Q: A tyrosine on the target's helical surface is ringed by side chains of the starting design, a 77-residue minibinder. The target is a hemerythrin-like domain-containing protein from Ignavibacteria bacterium ADurb.Bin266, possibly just one domain of it.

Target sequence: MFLCPISDLRLLTDIVNGHITEDMKQVLVLTDQLKSELNQMLEEHKQIVSALDKFEAAAKKLNREEYVEFAADLKLHAKNEEEVTYPTAILIGEYLKLKLK

Starting binder: SEIEEEALKLPELLRNAESPEELLELIDDAMDVMERMFRSSRGGSSDAGAVIAAFAHAMADALAEEDEEEEEEEEER

Computed backbone of the complex, before any changes:
């Protein structure tokens, strides 16, 4: 399992300076895949949140605080992906397309 | 990967759990796998999202069934 190259500060610096490398072509593959799959991924997040709401409700009735906290944390992570991670990755991919022509 | 293998097994194990103790152990395992998948899955893997959804669904169904059984015993007429 590899870390996402988009989080690499050195890669972002190269993009801003217009230094296109082979690694950037690999990043573009990933961001194009994300863009093409975005609607399906957002629908999966809705299914995850719906299941976590049900899990959280049952956990509250069974007095399992650690399960409640897990559900809340995971829902927050999904929201951060929808509002920050996905739009940022797609923006970077679209910017790379302009630089690569 | 090890994560994909564990993901494939856990929903079935959760559905087949026969005791509350077994169910809680499986839920703890599933939560650990899901947390690792979230930390390593960033911005583009639909495979990880589908696995996480399957885990969440199986855990929710299994725990809700345990809760529902307790309510039925209390509300039985």
């Amino acid at each position: 399992m590899f870390l996402c190259p988009i989080s690499d500060l050195r890669l972002l610096t190269d993009i801003v300076n217009g230094h296109i490398t082979e690694d950037m072509k690999q990043v573009l593959v990933l961001t194009d895949q994300l863009k093409s799959e975005l609607n399906q991924m957002l629908e999966e997040h809705k299914q995850i949140v719906s299941a976590l709401d049900k899990f959280e409700a049952a956990a509250k009735k069974l007095n399992r605080e650690e399960y409640v906290e897990f559900a809340a944390d995971l829902k927050l992570h999904a929201k951060n992906e929808e509002e920050v991670t996905y739009p940022t990755a797609i923006l970077i991919g679209e910017y790379l397309k302009l630089k690569l022509k | 990967s090890e994560i994909e293998e564990e993901a494939l097994k856990l929903p079935e194990l959760l559905r087949n759990a026969e005791s509350p103790e077994e169910l809680l152990e499986l839920i703890d395992d599933a939560m650990d796998v899901m947390e690792r998948m979230f930390r390593s899955s960033r911005g583009g893997s639909s495979d990880a999202g589908a696995v996480i959804a399957a885990f969440a669904h199986a855990m929710a169904d299994a725990l809700a069934e345990e809760d529902e059984e307790e309510e039925e015993e209390e509300e039985e007429r």

How do they meet?

A: Every structure and outcome here is computed, not measured. The tyrosine is Y67. From the binder's second helix, L24, I27 and M31 rest against it, and D28 hydrogen-bonds to it. The binder's third helix runs along the target from E37, past I48 and F55, to L62. Each new design is compared with the parent, the best design so far.

Q: What happens with M31Q in the binder's second helix and S40H in the following loop?

A: The design scores far below the parent. M31 lies against the target's Y67 and F70, while S40 only grazes the target's F2. The variant has no reliable placement. A polar amide probably suits those aromatic rings poorly, though the histidine may share the blame.

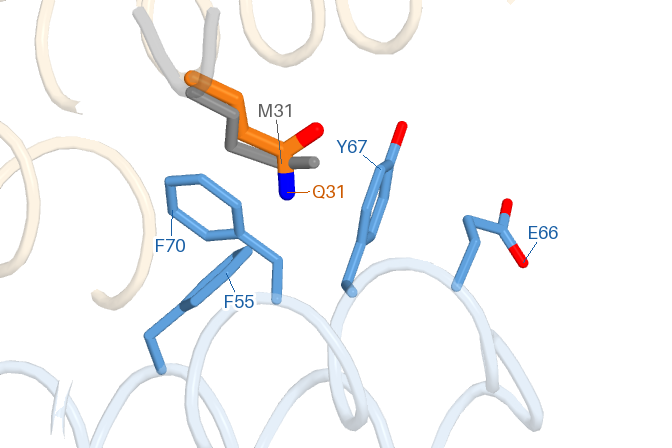
M31Q beside the target's F55, Y67 and F70, with the old side chain gray, the new one orange and target residues blue. These views use one predicted model apiece and draw its polar contacts as dashes; the text goes by what most predictions agree on, which may be fewer bonds.

Q: And A53V, in the third helix?

A: It scores level with the parent and is not kept. Alanine touches the target's I48, and valine reaches E44 and Q47 as well. Elsewhere, the binder's E70 meets the target's L62. A small branched side chain seems to fit, but more contact brings no evident benefit.

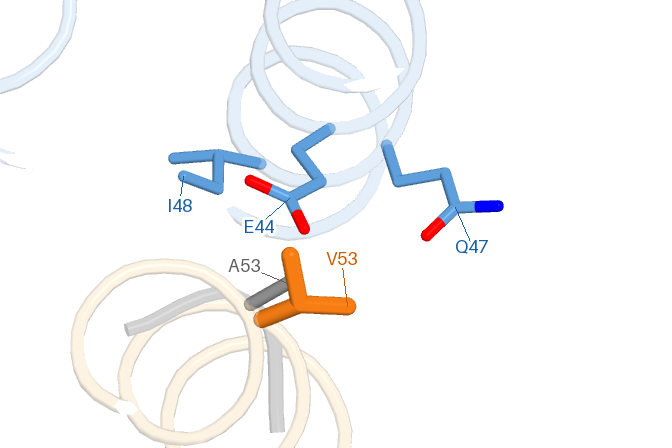
A53V with the target's E44, Q47 and I48.

Q: What about L63F, further along that helix?

A: It is predicted to impair binding severely. The leucine nestles among the target's F55, A58, A59 and L62, and with phenylalanine no dependable pose emerges. Both are hydrophobic, so shape is the likely problem: a rigid ring may not fit where a branched chain does.

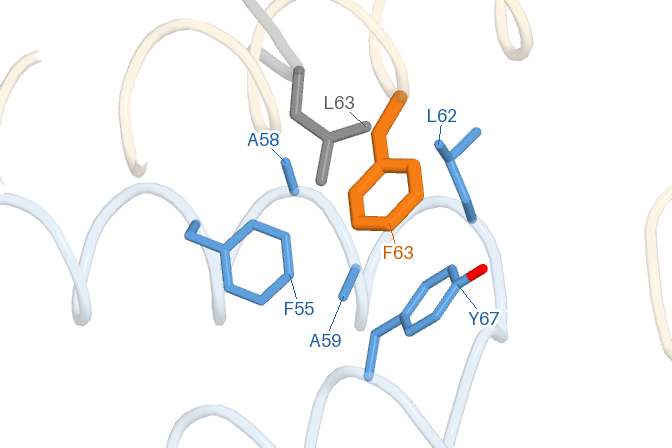
L63F among the target's F55, A58, A59, L62 and Y67.

Q: How do S40A in the loop and A50L in the third helix fare?

A: Together they are expected to hurt. The binder's S40 and A50 only brush the target's F2 and E44 respectively, yet the variant's placement is uncertain. Such light contacts do not explain the loss, and neither change can be singled out.

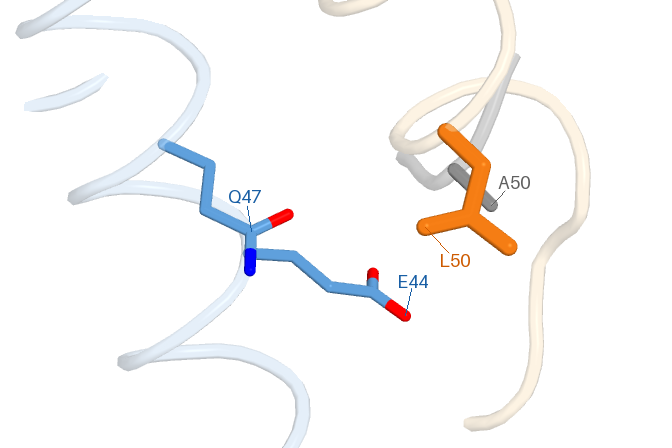
A50L near the target's E44 and Q47.

Q: What does F38M do, in the second helix?

A: It is predicted to boost binding, and this design becomes the parent. Phenylalanine contacts the target's L74, H77, A78 and E81, whereas methionine keeps only L74 and H77. A flexible hydrophobic chain may settle against them more comfortably than a ring, even while covering less surface.

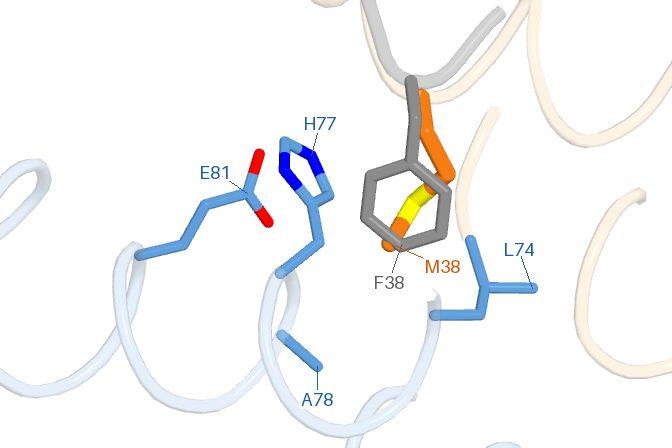
F38M with the target's L74, H77, A78 and E81.

Q: Suppose that helix then takes E35R and M38V.

A: The score is essentially unchanged, so the parent stays. Arginine at binder position 35 leans on the target's F70, as glutamate does. The shorter valine keeps the target's H77 but loses L74. Either both changes matter little or their effects cancel.

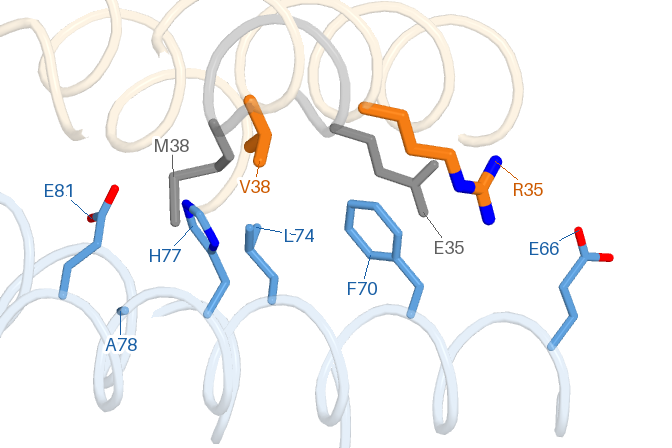
M38V and E35R with the target's F70, L74, H77 and neighbors.

Q: What about L63F on this parent, with M38 in place?

A: Again it scores far below the parent. Here the leucine touches the target's Y67 as well as F55, A58, A59 and L62, and phenylalanine leaves the complex without a trustworthy pose. The same result on both backgrounds suggests a snug site with little room for a ring.

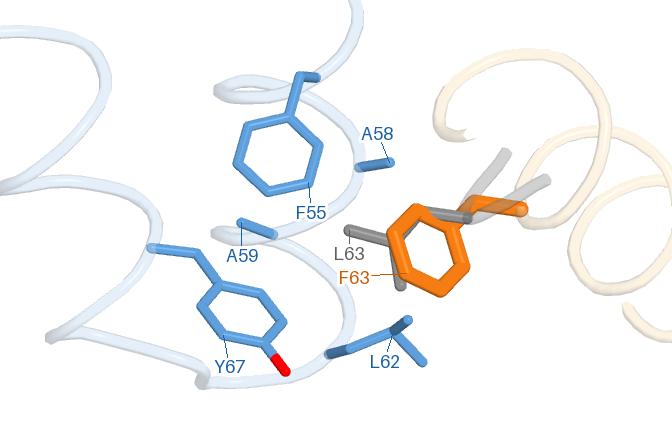
L63F laid onto the earlier design's pose, among the target's F55, A58, A59, L62 and Y67.

Q: And S46Y with H57L, both in the third helix?

A: The pair is predicted to diminish binding sharply. S46 sits against the target's E37 and hydrogen-bonds to it, while tyrosine loses that bond and merely skims the target's M1. Leucine at binder position 57 makes firmer contact with the target's A51 than histidine does. Losing a small hydroxyl well placed beside a carboxylate is a plausible cause, though the changes are not separated.

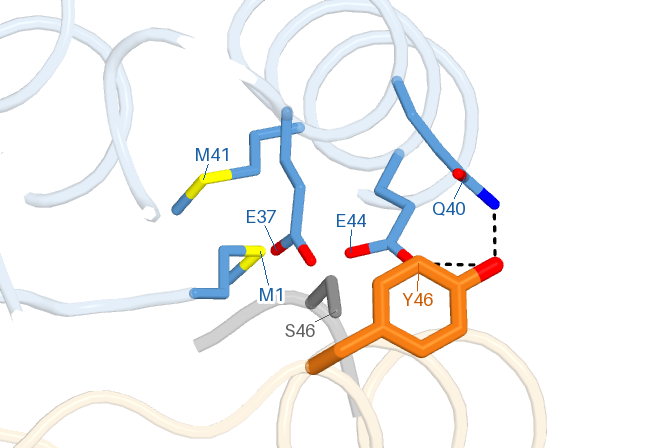
S46Y with the target's M1, E37, Q40, M41 and E44.

Q: How about M31F in the second helix with A60D in the third?

A: They are expected to hurt badly. In the parent, M31 meets the target's Y67 and F70, and A60 lies against the target's K54 and F55. The variant cannot be placed with confidence. The new ring may crowd its aromatic neighbors, or aspartate may bury a charge against F55 despite the nearby lysine.

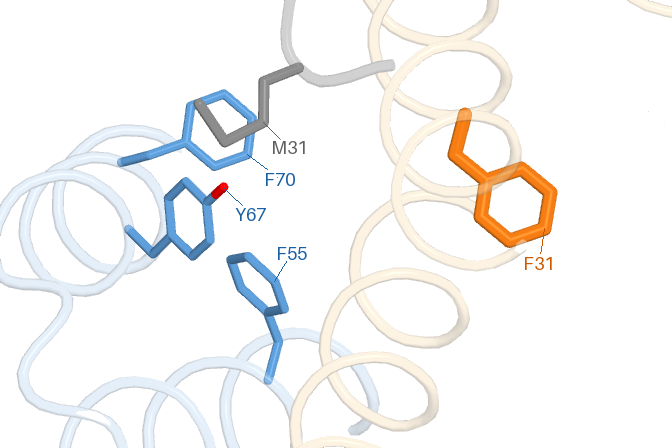
M31F laid onto the earlier design's pose, beside the target's F55, Y67 and F70.

Q: What comes of A64V, in the third helix?

A: It makes no appreciable difference to the score and is dropped. Alanine and valine alike only graze the target's K54 and A58, so this position appears to lie at the rim of the interface.

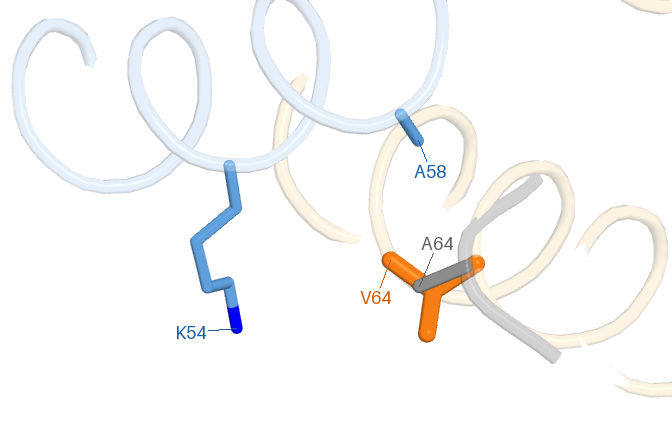
A64V near the target's K54 and A58.

Q: And G49T with I52M, earlier in that helix?

A: This design scores above the parent and replaces it. Glycine scarcely reaches the target's E44 and I48, whereas threonine rests on E44. Binder position 52 trades the target's I48 for L74, and the binder's A60 picks up the target's A51. Threonine may fill a gap while the long, flexible methionine reaches another hydrophobic surface, but the credit belongs to the pair.

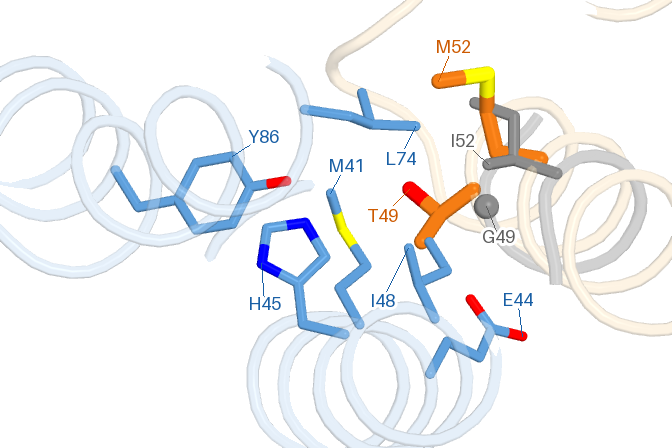
G49T and I52M with the target's E44, I48, L74 and neighbors.

Q: What does A53F do on the new parent?

A: It is predicted to impair binding greatly. Alanine sits on the target's I48, and phenylalanine yields no credible pose. Since valine is tolerated here on the starting design, the limit is probably the bulk of a large, rigid ring.

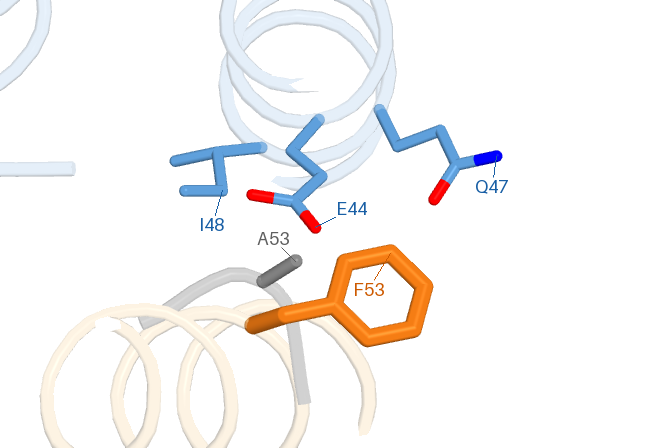
A53F with the target's E44, Q47 and I48.

Q: What of A56V and E71Y, both in the third helix?

A: The design scores below the parent. Valine presses on the target's A51 and L52, which alanine only brushes, but the binder's A60 loses its contact with A51. Position 71 hardly touches the target's K61 as either residue. Valine might wedge the helices apart, though removing a negative charge near that lysine could also matter.

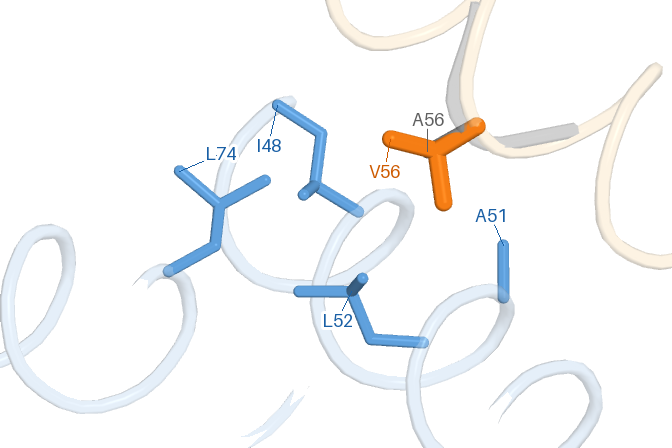
A56V with the target's I48, A51, L52 and L74.

Q: And D29E, in the second helix?

A: Predicted binding stays about the same, as does the parent. Neither residue makes a lasting contact with the target, and the charge is preserved, so the interface has little reason to respond.

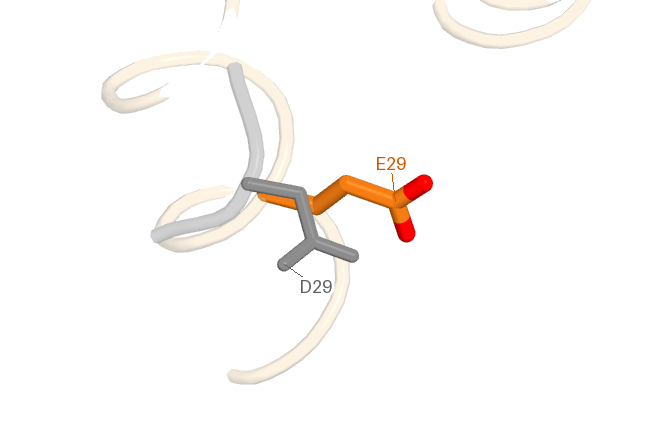
D29E, with no target residue close enough to be drawn.

Q: How do L24Y in the second helix and T49S in the third compare?

A: They score on a par with the parent and are not carried forward. Tyrosine keeps leucine's contact with the target's Y67 and adds R64. Serine rests on the target's E44 as threonine does, and the binder's M52 gains the target's I48. In this pairing, position 24 accepts a ring and position 49 a smaller hydroxyl side chain.

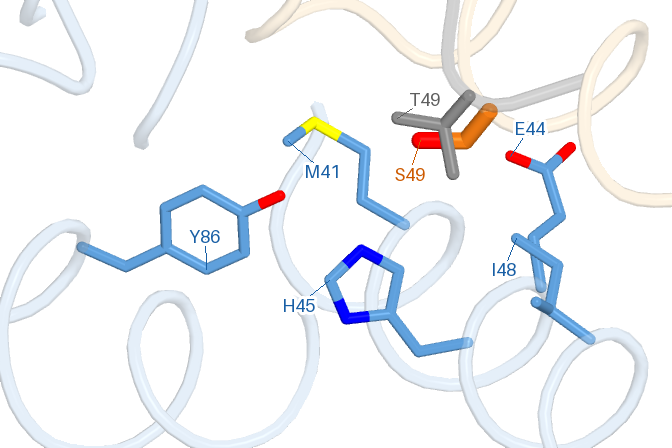
T49S with the target's E44, I48 and neighbors.

Q: What about changing the binder's own F55, with F55L?

A: It is predicted to improve binding and gives a new parent. Neither side chain steadily touches the target, so the effect looks indirect. The binder's M52 shifts from the target's L74 to I48, and the binder's H57 gains a hydrogen bond to the target's Q47. Leucine may alter the binder's internal packing and so the way its third helix is presented.

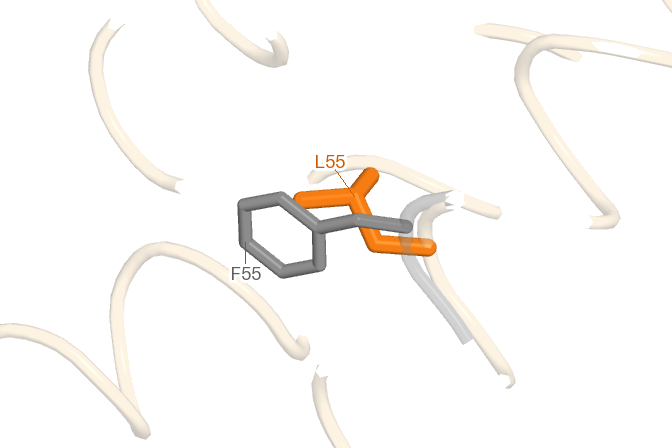
The binder's F55L, with no target residue close enough to be drawn.

Q: And E35R in the second helix with D67L in the third?

A: These are expected to help, and both are kept. Position 35 stays on the target's F70. Leucine gives up aspartate's salt bridge to the target's K61 but still touches K61 and L62, and adds A58. The binder's S41 gains the target's C4, while its A50 loses a backbone hydrogen bond to the target's E44.

Hydrophobic packing on this patch may outweigh an exposed salt bridge. E35R brings no gain when paired with M38V, which hints at D67L as the cause without isolating it.

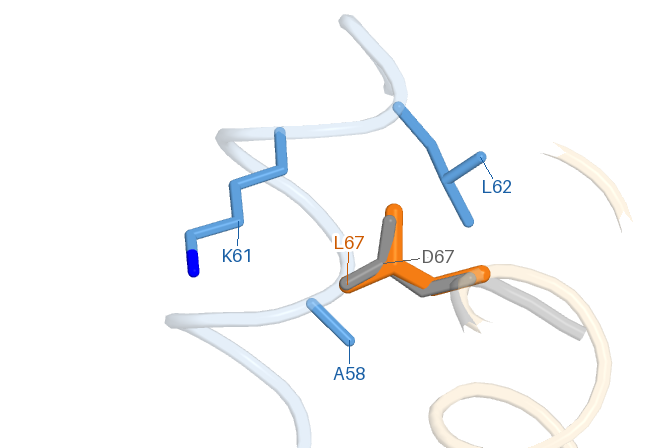
D67L with the target's A58, K61 and L62.

Q: What follows from R39Y in the second helix and A53E in the third?

A: The design scores much like the parent, which stays. Position 39 goes from grazing the target's M1 to grazing F2. Glutamate touches the target's Q47 and I48 but brings its charge close to the similarly charged E44. The binder's R35 gains a salt bridge to the target's D73, while S46 loses its hydrogen bond to the target's E37. Gains and losses may balance, and glutamate can perhaps bend aside where phenylalanine cannot.

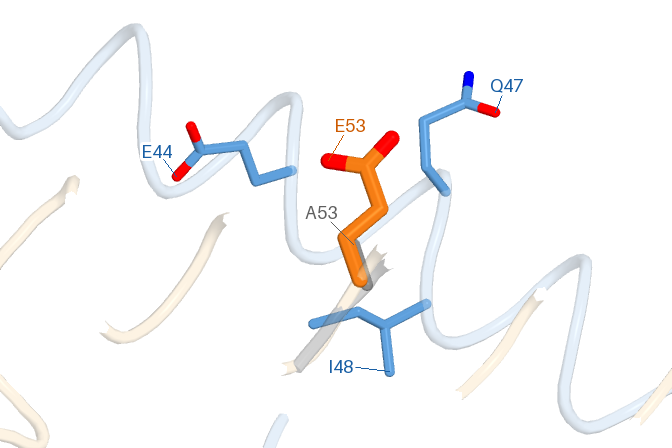
A53E with the target's E44, Q47 and I48.

Q: Which design is best overall?

A: The one carrying E35R, F38M, G49T, I52M, F55L and D67L. It scores far above the start, and its interface is predicted with confidence.

Final binder: SEIEEEALKLPELLRNAESPEELLELIDDAMDVMRRMMRSSRGGSSDATAVMAALAHAMADALAEELEEEEEEEEER

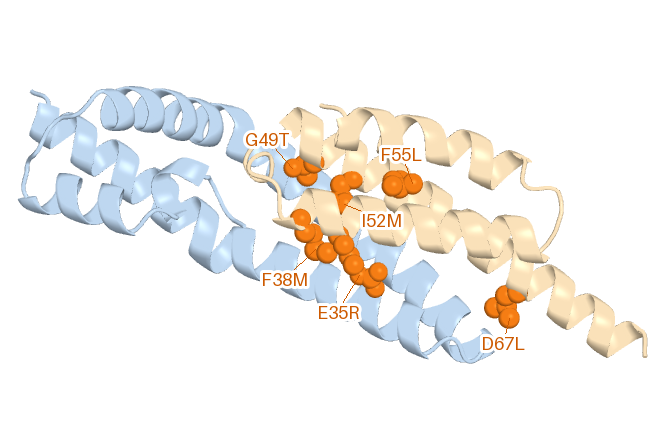
The whole final complex, with the target pale blue, the binder pale orange and side chains that differ from the start as orange spheres.

Q: So what does this target want from a binder?

A: The predictions favor aliphatic side chains against its aromatic patch of F55, Y67 and F70, supplied by the binder's L24, I27, M31, M34, M59, A60 and L63. Leucine at 63 looks especially important. Methionine at 38 suits the target's L74 and H77. In paired changes, leucine at 67 is favored beside the target's A58 and L62, as are threonine at 49 and methionine at 52 near its E44 and I48. Away from the interface, leucine is preferred to phenylalanine at binder position 55.

Polar contacts frame this core, with the binder's D28 bonding to the target's Y67, S46 to E37, H57 to Q47 and D61 to K54.

The clearest thing to avoid is phenylalanine at binder position 53 or 63. Paired changes also argue, less directly, for keeping M31 and S46 and for leaving positions 50, 56 and 60 small. Throughout, the predictions appear to reward side chains that fit more than those that simply touch more of the target.